Reading a Nanobody Interface on FlbT, One Variant at a Time

The site considered here poses a mixed chemical problem. Its middle is greasy: Phe70, Tyr77, Phe78 and Val81 of the target lie near Leu102 and Ala103. Around that patch sit charged and polar residues, among them Asp71, Asp75, Arg79, Thr96 and Asn99. A binder has to cover the first group without leaving the second poorly matched. The target is the flagellar biosynthesis repressor FlbT from unclassified Devosia, and the binder is a nanobody. Every structure and every outcome below was calculated, not measured, so whether any of these designs really binds is unknown.

Target sequence: MTLRITLKPREQIYIGSARVSVDSESQTRINIDGELPVVREKDYLAADKAITTARKLYLVLQRAYLNNDFDSLSDEYFRLVGMMISTQPAAHTYITAINGKLAEQKLYAALREARTLVQFDEGLVSSGEEAPQWEGF

Starting nanobody: QVQLQESGGGLVQAGGSLRLSCAASGTTVSDYPMGWYRQAPGKQREWVAGIFPDGSALYADFVKGRFTISRDNAKNTVFLQMNSLKPEDTAVYYCNRLDGREGPSESPWGKGTQVTVSS

Backbone model:
């Protein structure tokens, strides 16, 4: 499978454990052949920016996706879900969506659902509304 | 006063089945994520399966459809149905409540139930 990506000038992209940066002042198009996980710069959450429970949930799923290994992170995920439900019961809907994707072993889709949870937790979307365009962490 | 009591373990031939139970008191099994774990001698404890408040379930990759986690809210009990058992499944099995209400510190572990699968 070939993934075709257009990168902005100076944009970084994460492929598995590798960080790739554009060394060009203009848009760059790349093709990625293979099945390695890919995260765009605006979707990448650095550990020092994961200060809320919702962001920590995103970070765990990001790591699970990039390493293709949810099992090793399952304890942390369950703990954070418990904390999220305890402190923000309205997050239940978003947690259900994330778990649905995890049950299908669709880690990238689960990470995308976790982005919506972060947007909800940070007041960027109300329950039942479509999220605004994501601009990054 | 949270107490978790595992039961249902035993000795079984490879290919056989066992059903584990986790009876809870002092907590409601549907309020928090609940999980099954196992620990073989000389190995680290590892996650087996989890069930969430909404009833959805997740499983470790090694389960490969052989185990099913469930719960009976009226009995305040979580179950692990284990089919097609292998010698590699030999371990003490524990249930635990996984939440952050009292911080990330340990939720109470039960005493566990021994599962032994002979070849």
């Amino acid at each position: 499978m070939t993934l075709r990506i257009t990168l902005k000038p100076r944009e970084q992209i994460y492929i598995g454990s590798a960080r790739v940066s554009v060394d060009s002042e203009s848009q760059t198009r790349i093709n990625i052949d293979g099945e390695l996980p890919v995260v765009r710069e605006k979707d990448y959450l650095a550990a020092d920016k994961a200060i809320t429970t919702a962001r920590k949930l995103y970070l765990v799923l990001q790591r699970a996706y990039l390493n293709n290994d949810f099992d090793s992170l399952s304890d942390e995920y369950f703990r954070l879900v418990g904390m999220m439900i305890s402190t923000q019961p309205a997050a239940h809907t978003y947690i259900t969506a994330i778990n649905g994707k995890l049950a299908e072993q669709k880690l990238y889709a689960a990470l995308r659902e976790a982005r919506t949870l972060v947007q909800f937790d940070e007041g960027l979307v109300s329950s039942g509304e479509e999220a605004p365009q994501w601009e990054g962490f | 006063q949270v107490q978790l009591q595992e039961s249902g373990g035993g000795l079984v031939q490879a290919g056989g089945s066992l059903r584990l139970s986790c009876a809870a008191s002092g907590t409601t099994v549907s309020d928090y994520p609940m999980g099954w774990y196992r620990q073989a001698p000389g190995k680290q404890r590892e996650w087996v399966a989890g069930i969430f408040p909404d009833g959805s379930a997740l499983y470790a990759d090694f389960v490969k459809g052989r185990f099913t986690i469930s719960r009976d809210n009226a009995k305040n009990t979580v179950f692990l149905q284990m089919n097609s058992l292998k010698p590699e499944d030999t371990a003490v099995y524990y249930c635990n409540r996984l939440d952050g209400r009292e911080g990330p510190s340990e939720s109470p572990w039960g005493k566990g139930t021994q599962v032994t699968v002979s070849s």

Residues were numbered sequentially along each chain, not by an antibody scheme. In the starting model, binder Phe52 and Leu58, both in CDR2, covered much of the greasy patch, helped by Pro33 of CDR1, Leu98 of CDR3 and framework Trp47. Asp54 of CDR2 hydrogen-bonded to target Thr96, and framework Tyr37 to target Asp75. The backbone of framework Asp61 hydrogen-bonded to target Asp71, although the two acids carried like charges. This was the first incumbent, the design each variant had to beat.

The first variant combined F52Y, L58F and G100R. Phe52 had packed against Tyr77, Phe78, Val81 and Asn99 of the target, and Leu58 against Phe70, Leu102 and Ala103. Gly100, in CDR3, lightly touched Arg79, Gly82 and Met83. So here's the deal with this variant: it was predicted to bind the target far worse, and the incumbent stayed. The model gave no trustworthy placement for the new side chains. Perhaps the added bulk, especially arginine for glycine, was hard to fit.

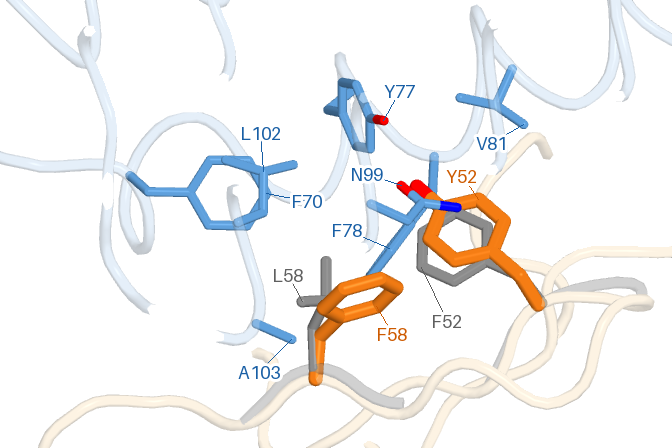
F52Y and L58F near target residues Phe70, Tyr77, Phe78, Val81, Asn99, Leu102 and Ala103, with the old side chains gray, the new ones orange and the target blue. Dashes in these pictures mark polar contacts in a single prediction; the text follows the consensus of the predictions, so the two can differ.

The second variant carried Y32S, G50L and R101Q. Tyr32 in CDR1 and Arg101 in CDR3 had each lightly touched target Ser86, while Gly50 in CDR2 had brushed Phe78. My guess, following the model, is that this trio weakens binding greatly; the incumbent was kept. No dependable contacts could be assigned. Leucine is much larger than glycine, which may have mattered at position 50.

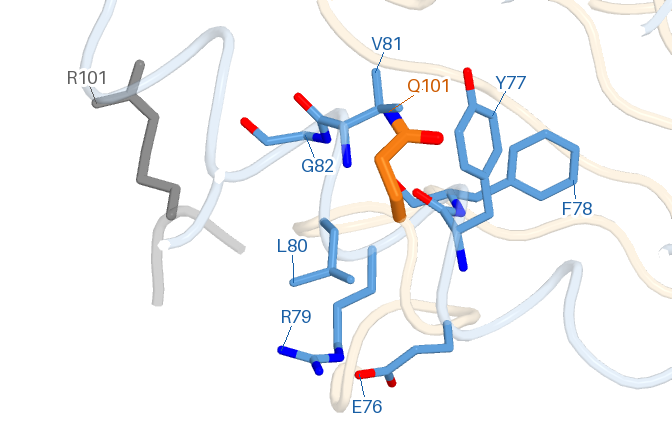
R101Q, shown with target residues Glu76 to Gly82.

Next came S56G, L58T and Y59E, all in CDR2. Ser56 had made slight contact with target Asn99, Leu58 had covered Phe70, Leu102 and Ala103, and Tyr59 had sat close to Asp71. What happened to predicted binding with these replacements is that it went down, and steeply, so none was carried forward. The new interface could not be resolved with confidence. A likely contributor was Glu59, which would have placed a negative charge near the acid Asp71.

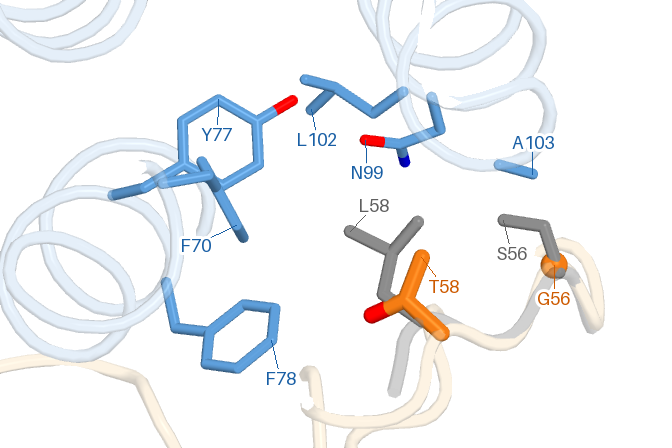
L58T and S56G beside target residues Phe70, Tyr77, Phe78, Asn99, Leu102 and Ala103.

The fourth variant joined F52H, R101S and P104E. Phe52 had its broad contact with Tyr77, Phe78, Val81 and Asn99; Arg101 lightly touched Ser86; Pro104, in CDR3, packed against Arg79. The variant was modelled as associating with the target far less readily than the incumbent, which remained in place. Its contacts were left uncertain. Histidine is more polar than phenylalanine, probably a poor trade on a greasy surface. Glu104 had the opposite charge to Arg79, yet that did not rescue the set.

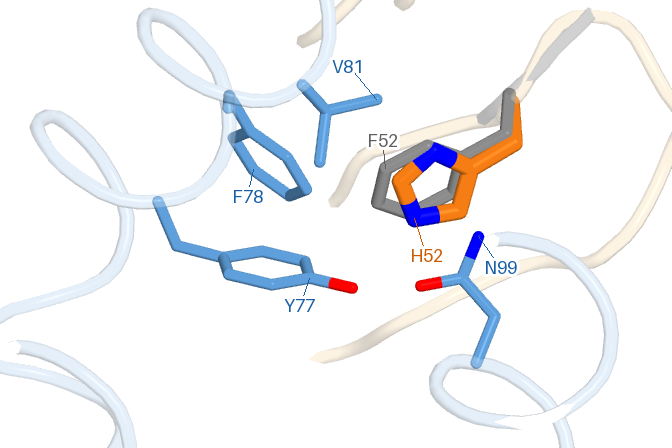
F52H and target residues Tyr77, Phe78, Val81 and Asn99.

Then G50S, G100Y and P104N were tried. Gly50 had grazed Phe78, Gly100 had lightly met Arg79, Gly82 and Met83, and Pro104 had packed against Arg79. So here's the deal with this variant: its predicted binding was far worse, and the incumbent held. No reliable pose emerged to show where the new side chains went. Tyrosine in place of glycine added a great deal of bulk, a plausible difficulty.

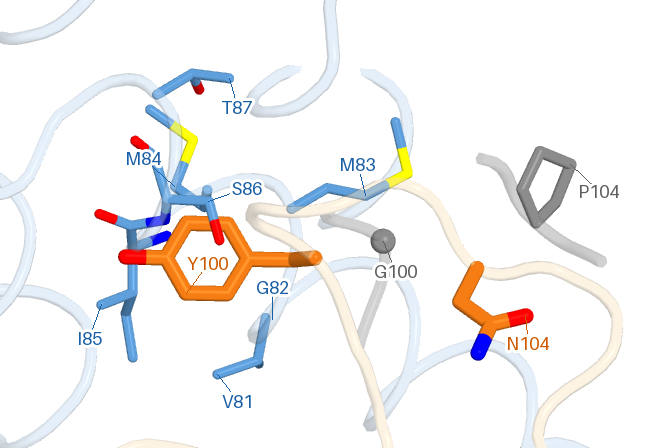
G100Y and P104N with target residues Val81 to Thr87.

The sixth variant held D54Q, D99S and G100D. Asp54 had hydrogen-bonded to Thr96, Asp99 in CDR3 had made light contact with Arg79 and Gly82, and Gly100 had touched those two and Met83. My guess, again from the model, is that the combination weakens binding strongly; nothing was carried forward. The new contacts stayed unresolved. Glutamine is longer than aspartate and uncharged, so the link to Thr96 may have been disturbed.

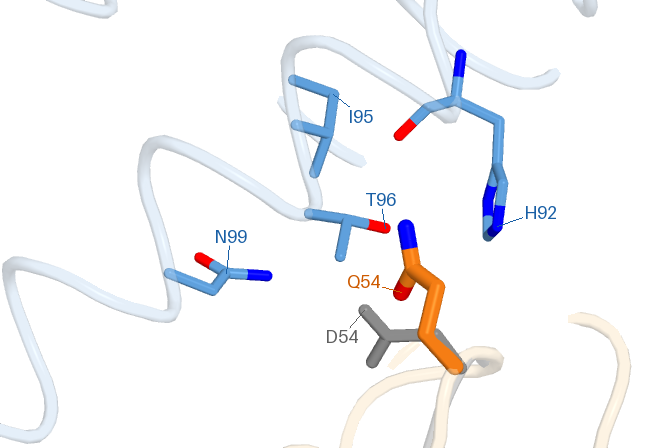
D54Q near target residues His92, Ile95, Thr96 and Asn99.

F52Y returned in the seventh variant, now with A57E and L98M. Phe52 had covered Tyr77, Phe78, Val81 and Asn99, Ala57 in CDR2 had brushed Ala103, and Leu98 had packed against Phe78. What happened to predicted binding here is that it fell a long way, leaving the incumbent unchanged. The model could not settle on an interface. Glu57 would have put a charge near a small nonpolar residue, which may have been costly.

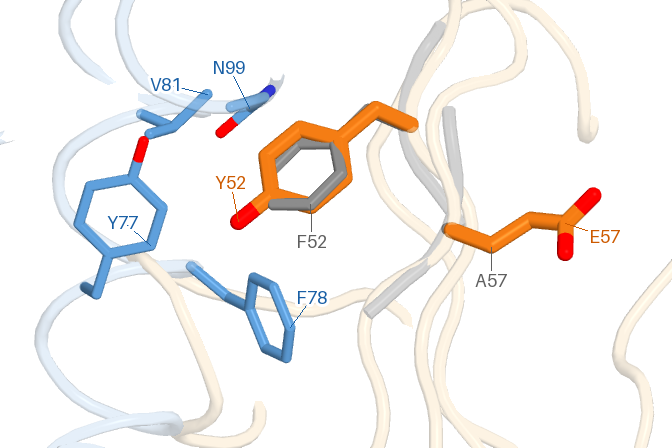
F52Y and A57E, drawn with target residues Tyr77, Phe78, Val81 and Asn99.

D54N, Y59S and P104L made up the next variant. The old residues had supplied the hydrogen bond to Thr96, a light touch on Asp71 and packing against Arg79, respectively. This variant was expected to associate far less readily than the incumbent, which was retained. No contacts could be read from it safely. Asparagine is close to aspartate in size but lacks its charge, so the charge at position 54 may have been useful.

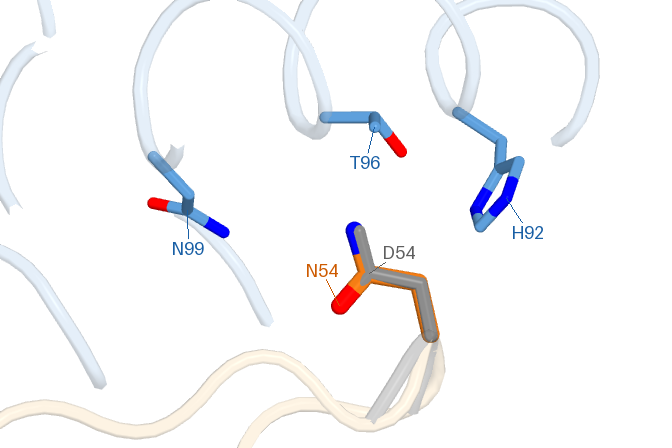
D54N and target residues His92, Thr96 and Asn99.

The ninth variant brought together Y32R, D54A and L58V. Tyr32 had lightly touched Ser86, Asp54 had hydrogen-bonded to Thr96, and Leu58 had packed against Phe70, Leu102 and Ala103. So here's the deal with this variant: the model had it binding far worse, and the incumbent stayed. Its pose was too doubtful to interpret. Alanine has no polar side chain with which to replace the bond to Thr96, a probable part of the loss.

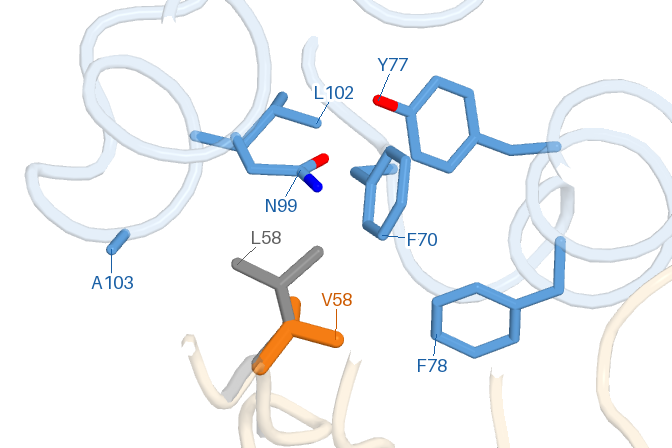
L58V beside target residues Phe70, Tyr77, Phe78, Asn99, Leu102 and Ala103.

Y32D, S56N and P104F followed. Tyr32 had grazed Ser86, Ser56 had grazed Asn99, and Pro104 had packed against Arg79. My guess, on the computed evidence, is that these replacements together weaken binding by a wide margin; the incumbent was kept. There was no firm picture of the new side chains, and the old contacts alone do not explain so large a drop.

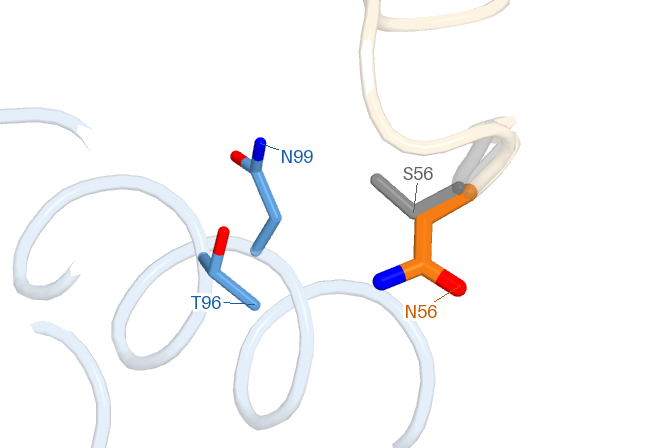
S56N with target residues Thr96 and Asn99.

The eleventh variant combined Y32V, Y59T and D99W. Tyr32 had lightly touched Ser86, Tyr59 had been near Asp71, and Asp99 had made slight contact with Arg79 and Gly82. What happened to predicted binding is that it went sharply down, and none of the three was adopted. The contacts could not be placed with any assurance. Two aromatic side chains were lost as one was gained, but the model does not say which change mattered.

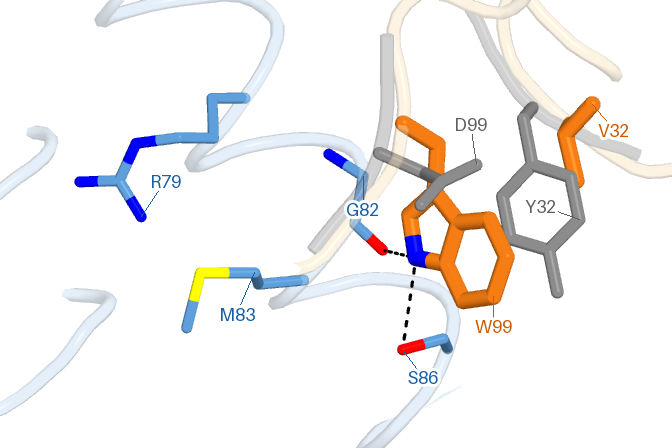
D99W and Y32V near target residues Arg79, Gly82, Met83 and Ser86.

D99W appeared again with R101D and S107V. Asp99 had touched Arg79 and Gly82, Arg101 had touched Ser86, both lightly, and Ser107 in CDR3 had no lasting contact with the target. The variant was predicted to associate far less readily than the incumbent, which stood. No usable interface came out of the model, and the lost light contacts do not account for the result.

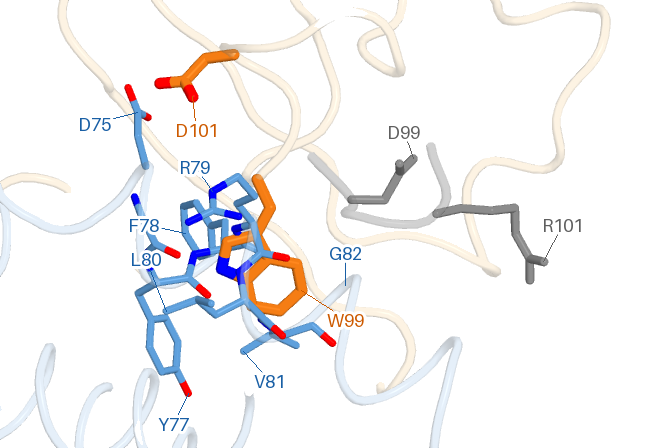
D99W and R101D, with target residues Asp75 to Gly82.

In the thirteenth variant, D99W was joined by P33I and S105E. Pro33 had packed against Phe78, Val81 and Gly82, Asp99 had only brushed Arg79 and Gly82, and Ser105 in CDR3 had no steady contact. So here's the deal with this variant: it was predicted to bind the target far better, and it became the new incumbent with all three replacements. Ile33 kept Phe78 and Val81, Trp99 packed against Gly82, and Glu105 still had no steady partner. Pro53 lost its contact with Ile85. Trp99 offered more nonpolar surface than aspartate, which may have helped, but the three effects cannot be separated.

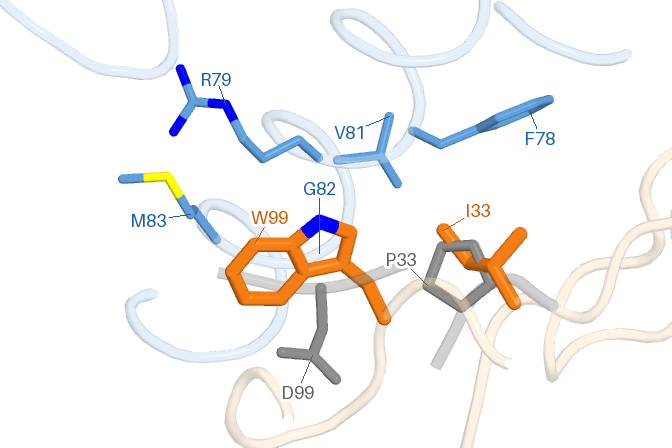
P33I and D99W, drawn with target residues Phe78, Arg79, Val81, Gly82 and Met83.

On this new incumbent, F52N, L58E and E102R were tried. Phe52 had kept its contacts, Leu58 now reached Asn99 as well as Phe70, Leu102 and Ala103, and Glu102 in CDR3 had no steady contact. My guess, as the model has it, is that this set weakens binding severely; the incumbent remained. The altered interface was not defined well enough to read. Asparagine and glutamate are both poorly suited to greasy surroundings, a likely reason.

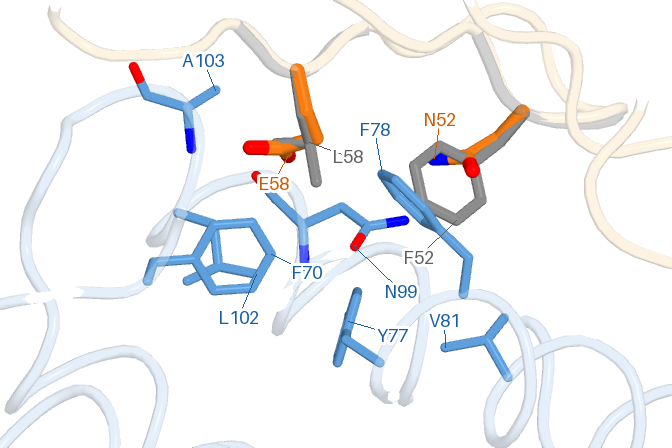
L58E and F52N near target residues Phe70, Tyr77, Phe78, Val81, Asn99, Leu102 and Ala103.

The next variant contained A57P, L58R and G100R. Ala57 had grazed Ala103, Leu58 had packed against Phe70, Asn99, Leu102 and Ala103, and Gly100 had lightly touched Gly82. What happened to predicted binding is that it dropped far below the incumbent's, so nothing changed hands. The new contacts remained unknown. Arg58 would have set a positive charge against a largely nonpolar surface, probably at a cost.

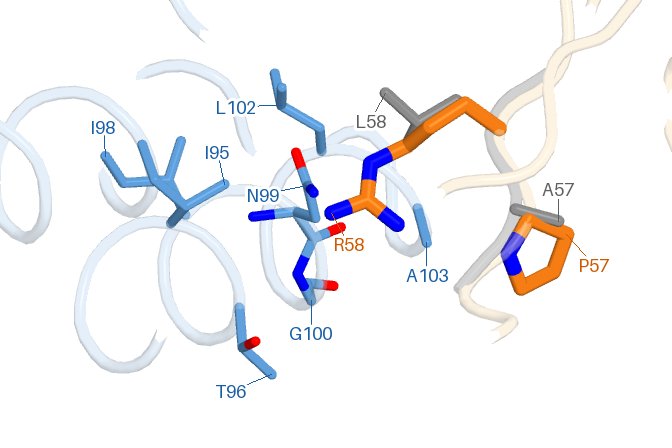
L58R and A57P with target residues Ile95, Thr96, Ile98, Asn99, Gly100, Leu102 and Ala103.

F52W, L58T and W99T came next. Phe52 had covered Tyr77, Phe78, Val81 and Asn99; Leu58 had covered Phe70, Asn99, Leu102 and Ala103; Trp99 had packed against Gly82. The variant was modelled as associating far less readily than the incumbent, which was kept. It yielded no secure pose. Threonine is smaller and more polar than either residue it replaced, so nonpolar cover was probably lost.

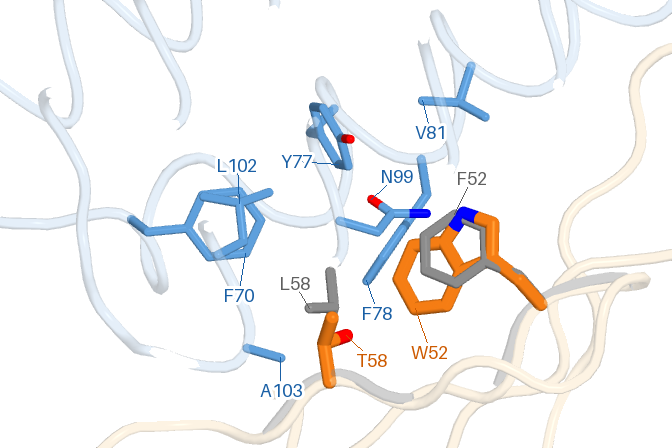
F52W and L58T beside target residues Phe70, Tyr77, Phe78, Val81, Asn99, Leu102 and Ala103.

The seventeenth variant carried T28I, L98K and R101P. Thr28 in CDR1 had no steady contact, Leu98 had packed against Phe78, and Arg101 had lightly touched Ser86. So here's the deal with this variant: it was predicted to bind better than the incumbent, a plain gain, and all three replacements were kept. Lys98 formed a salt bridge with Asp75 while still packing against Phe78. Ile28 remained without a steady contact, and Pro101 still only grazed Ser86. The opposite charges of Lys98 and Asp75 suggest a reason, though the other two replacements came along with it.

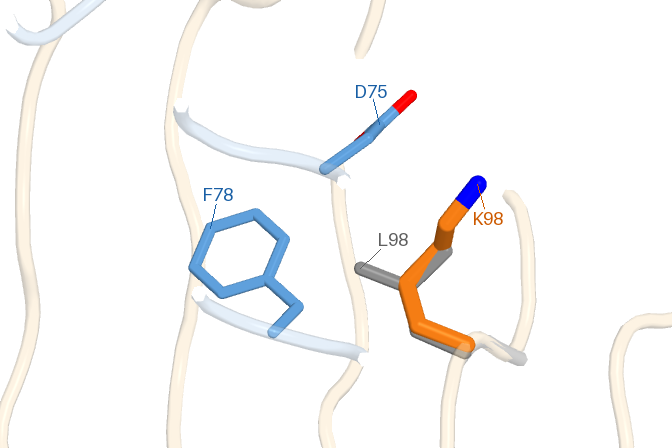
L98K and target residues Asp75 and Phe78.

That variant was the best design overall, and it was predicted to be far better than the starting nanobody.

Best design: QVQLQESGGGLVQAGGSLRLSCAASGTIVSDYIMGWYRQAPGKQREWVAGIFPDGSALYADFVKGRFTISRDNAKNTVFLQMNSLKPEDTAVYYCNRKWGPEGPEESPWGKGTQVTVSS

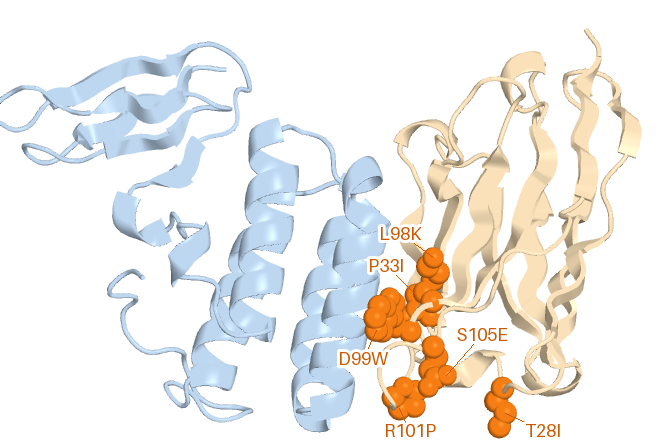
The whole final complex, with the target pale blue, the binder pale orange and the side chains that differ from the start shown as orange spheres.

What, then, does this target want from a binder? The predictions favor a nonpolar core. Phe52 and Leu58 carried much of it, and every variant that replaced either one fared far worse, whether the newcomer was polar, charged or nonpolar. Partners always changed too, so these positions look sensitive rather than proven. Trp47 covered the same region and was never tested. Position 33 accepted isoleucine in a successful set, which kept nonpolar contact with Phe78 and Val81.

Around that core, the predictions favor matched polar groups. Asp54, bonded to Thr96, is worth keeping: glutamine, asparagine and alanine all appeared in variants that did far worse. Lys98 suits a place where it can meet Asp75 and still cover Phe78. Tyr37 and the backbone of Asp61 supplied further hydrogen bonds, but neither residue was varied. Trp99 packed against Phe78, Arg79 and Gly82 in the final model, yet it also appeared in two poor variants, so its value seems to depend on its partners.

As for what to avoid, the predictions give little encouragement to charges at position 58, to larger side chains in place of Gly100, or to an acid at position 59, near Asp71. Pro104 was also best left alone in these trials, though the reason is unclear. Since no replacement was tested by itself, each of these lessons is a well-founded suspicion, and single replacements would be the natural way to test them.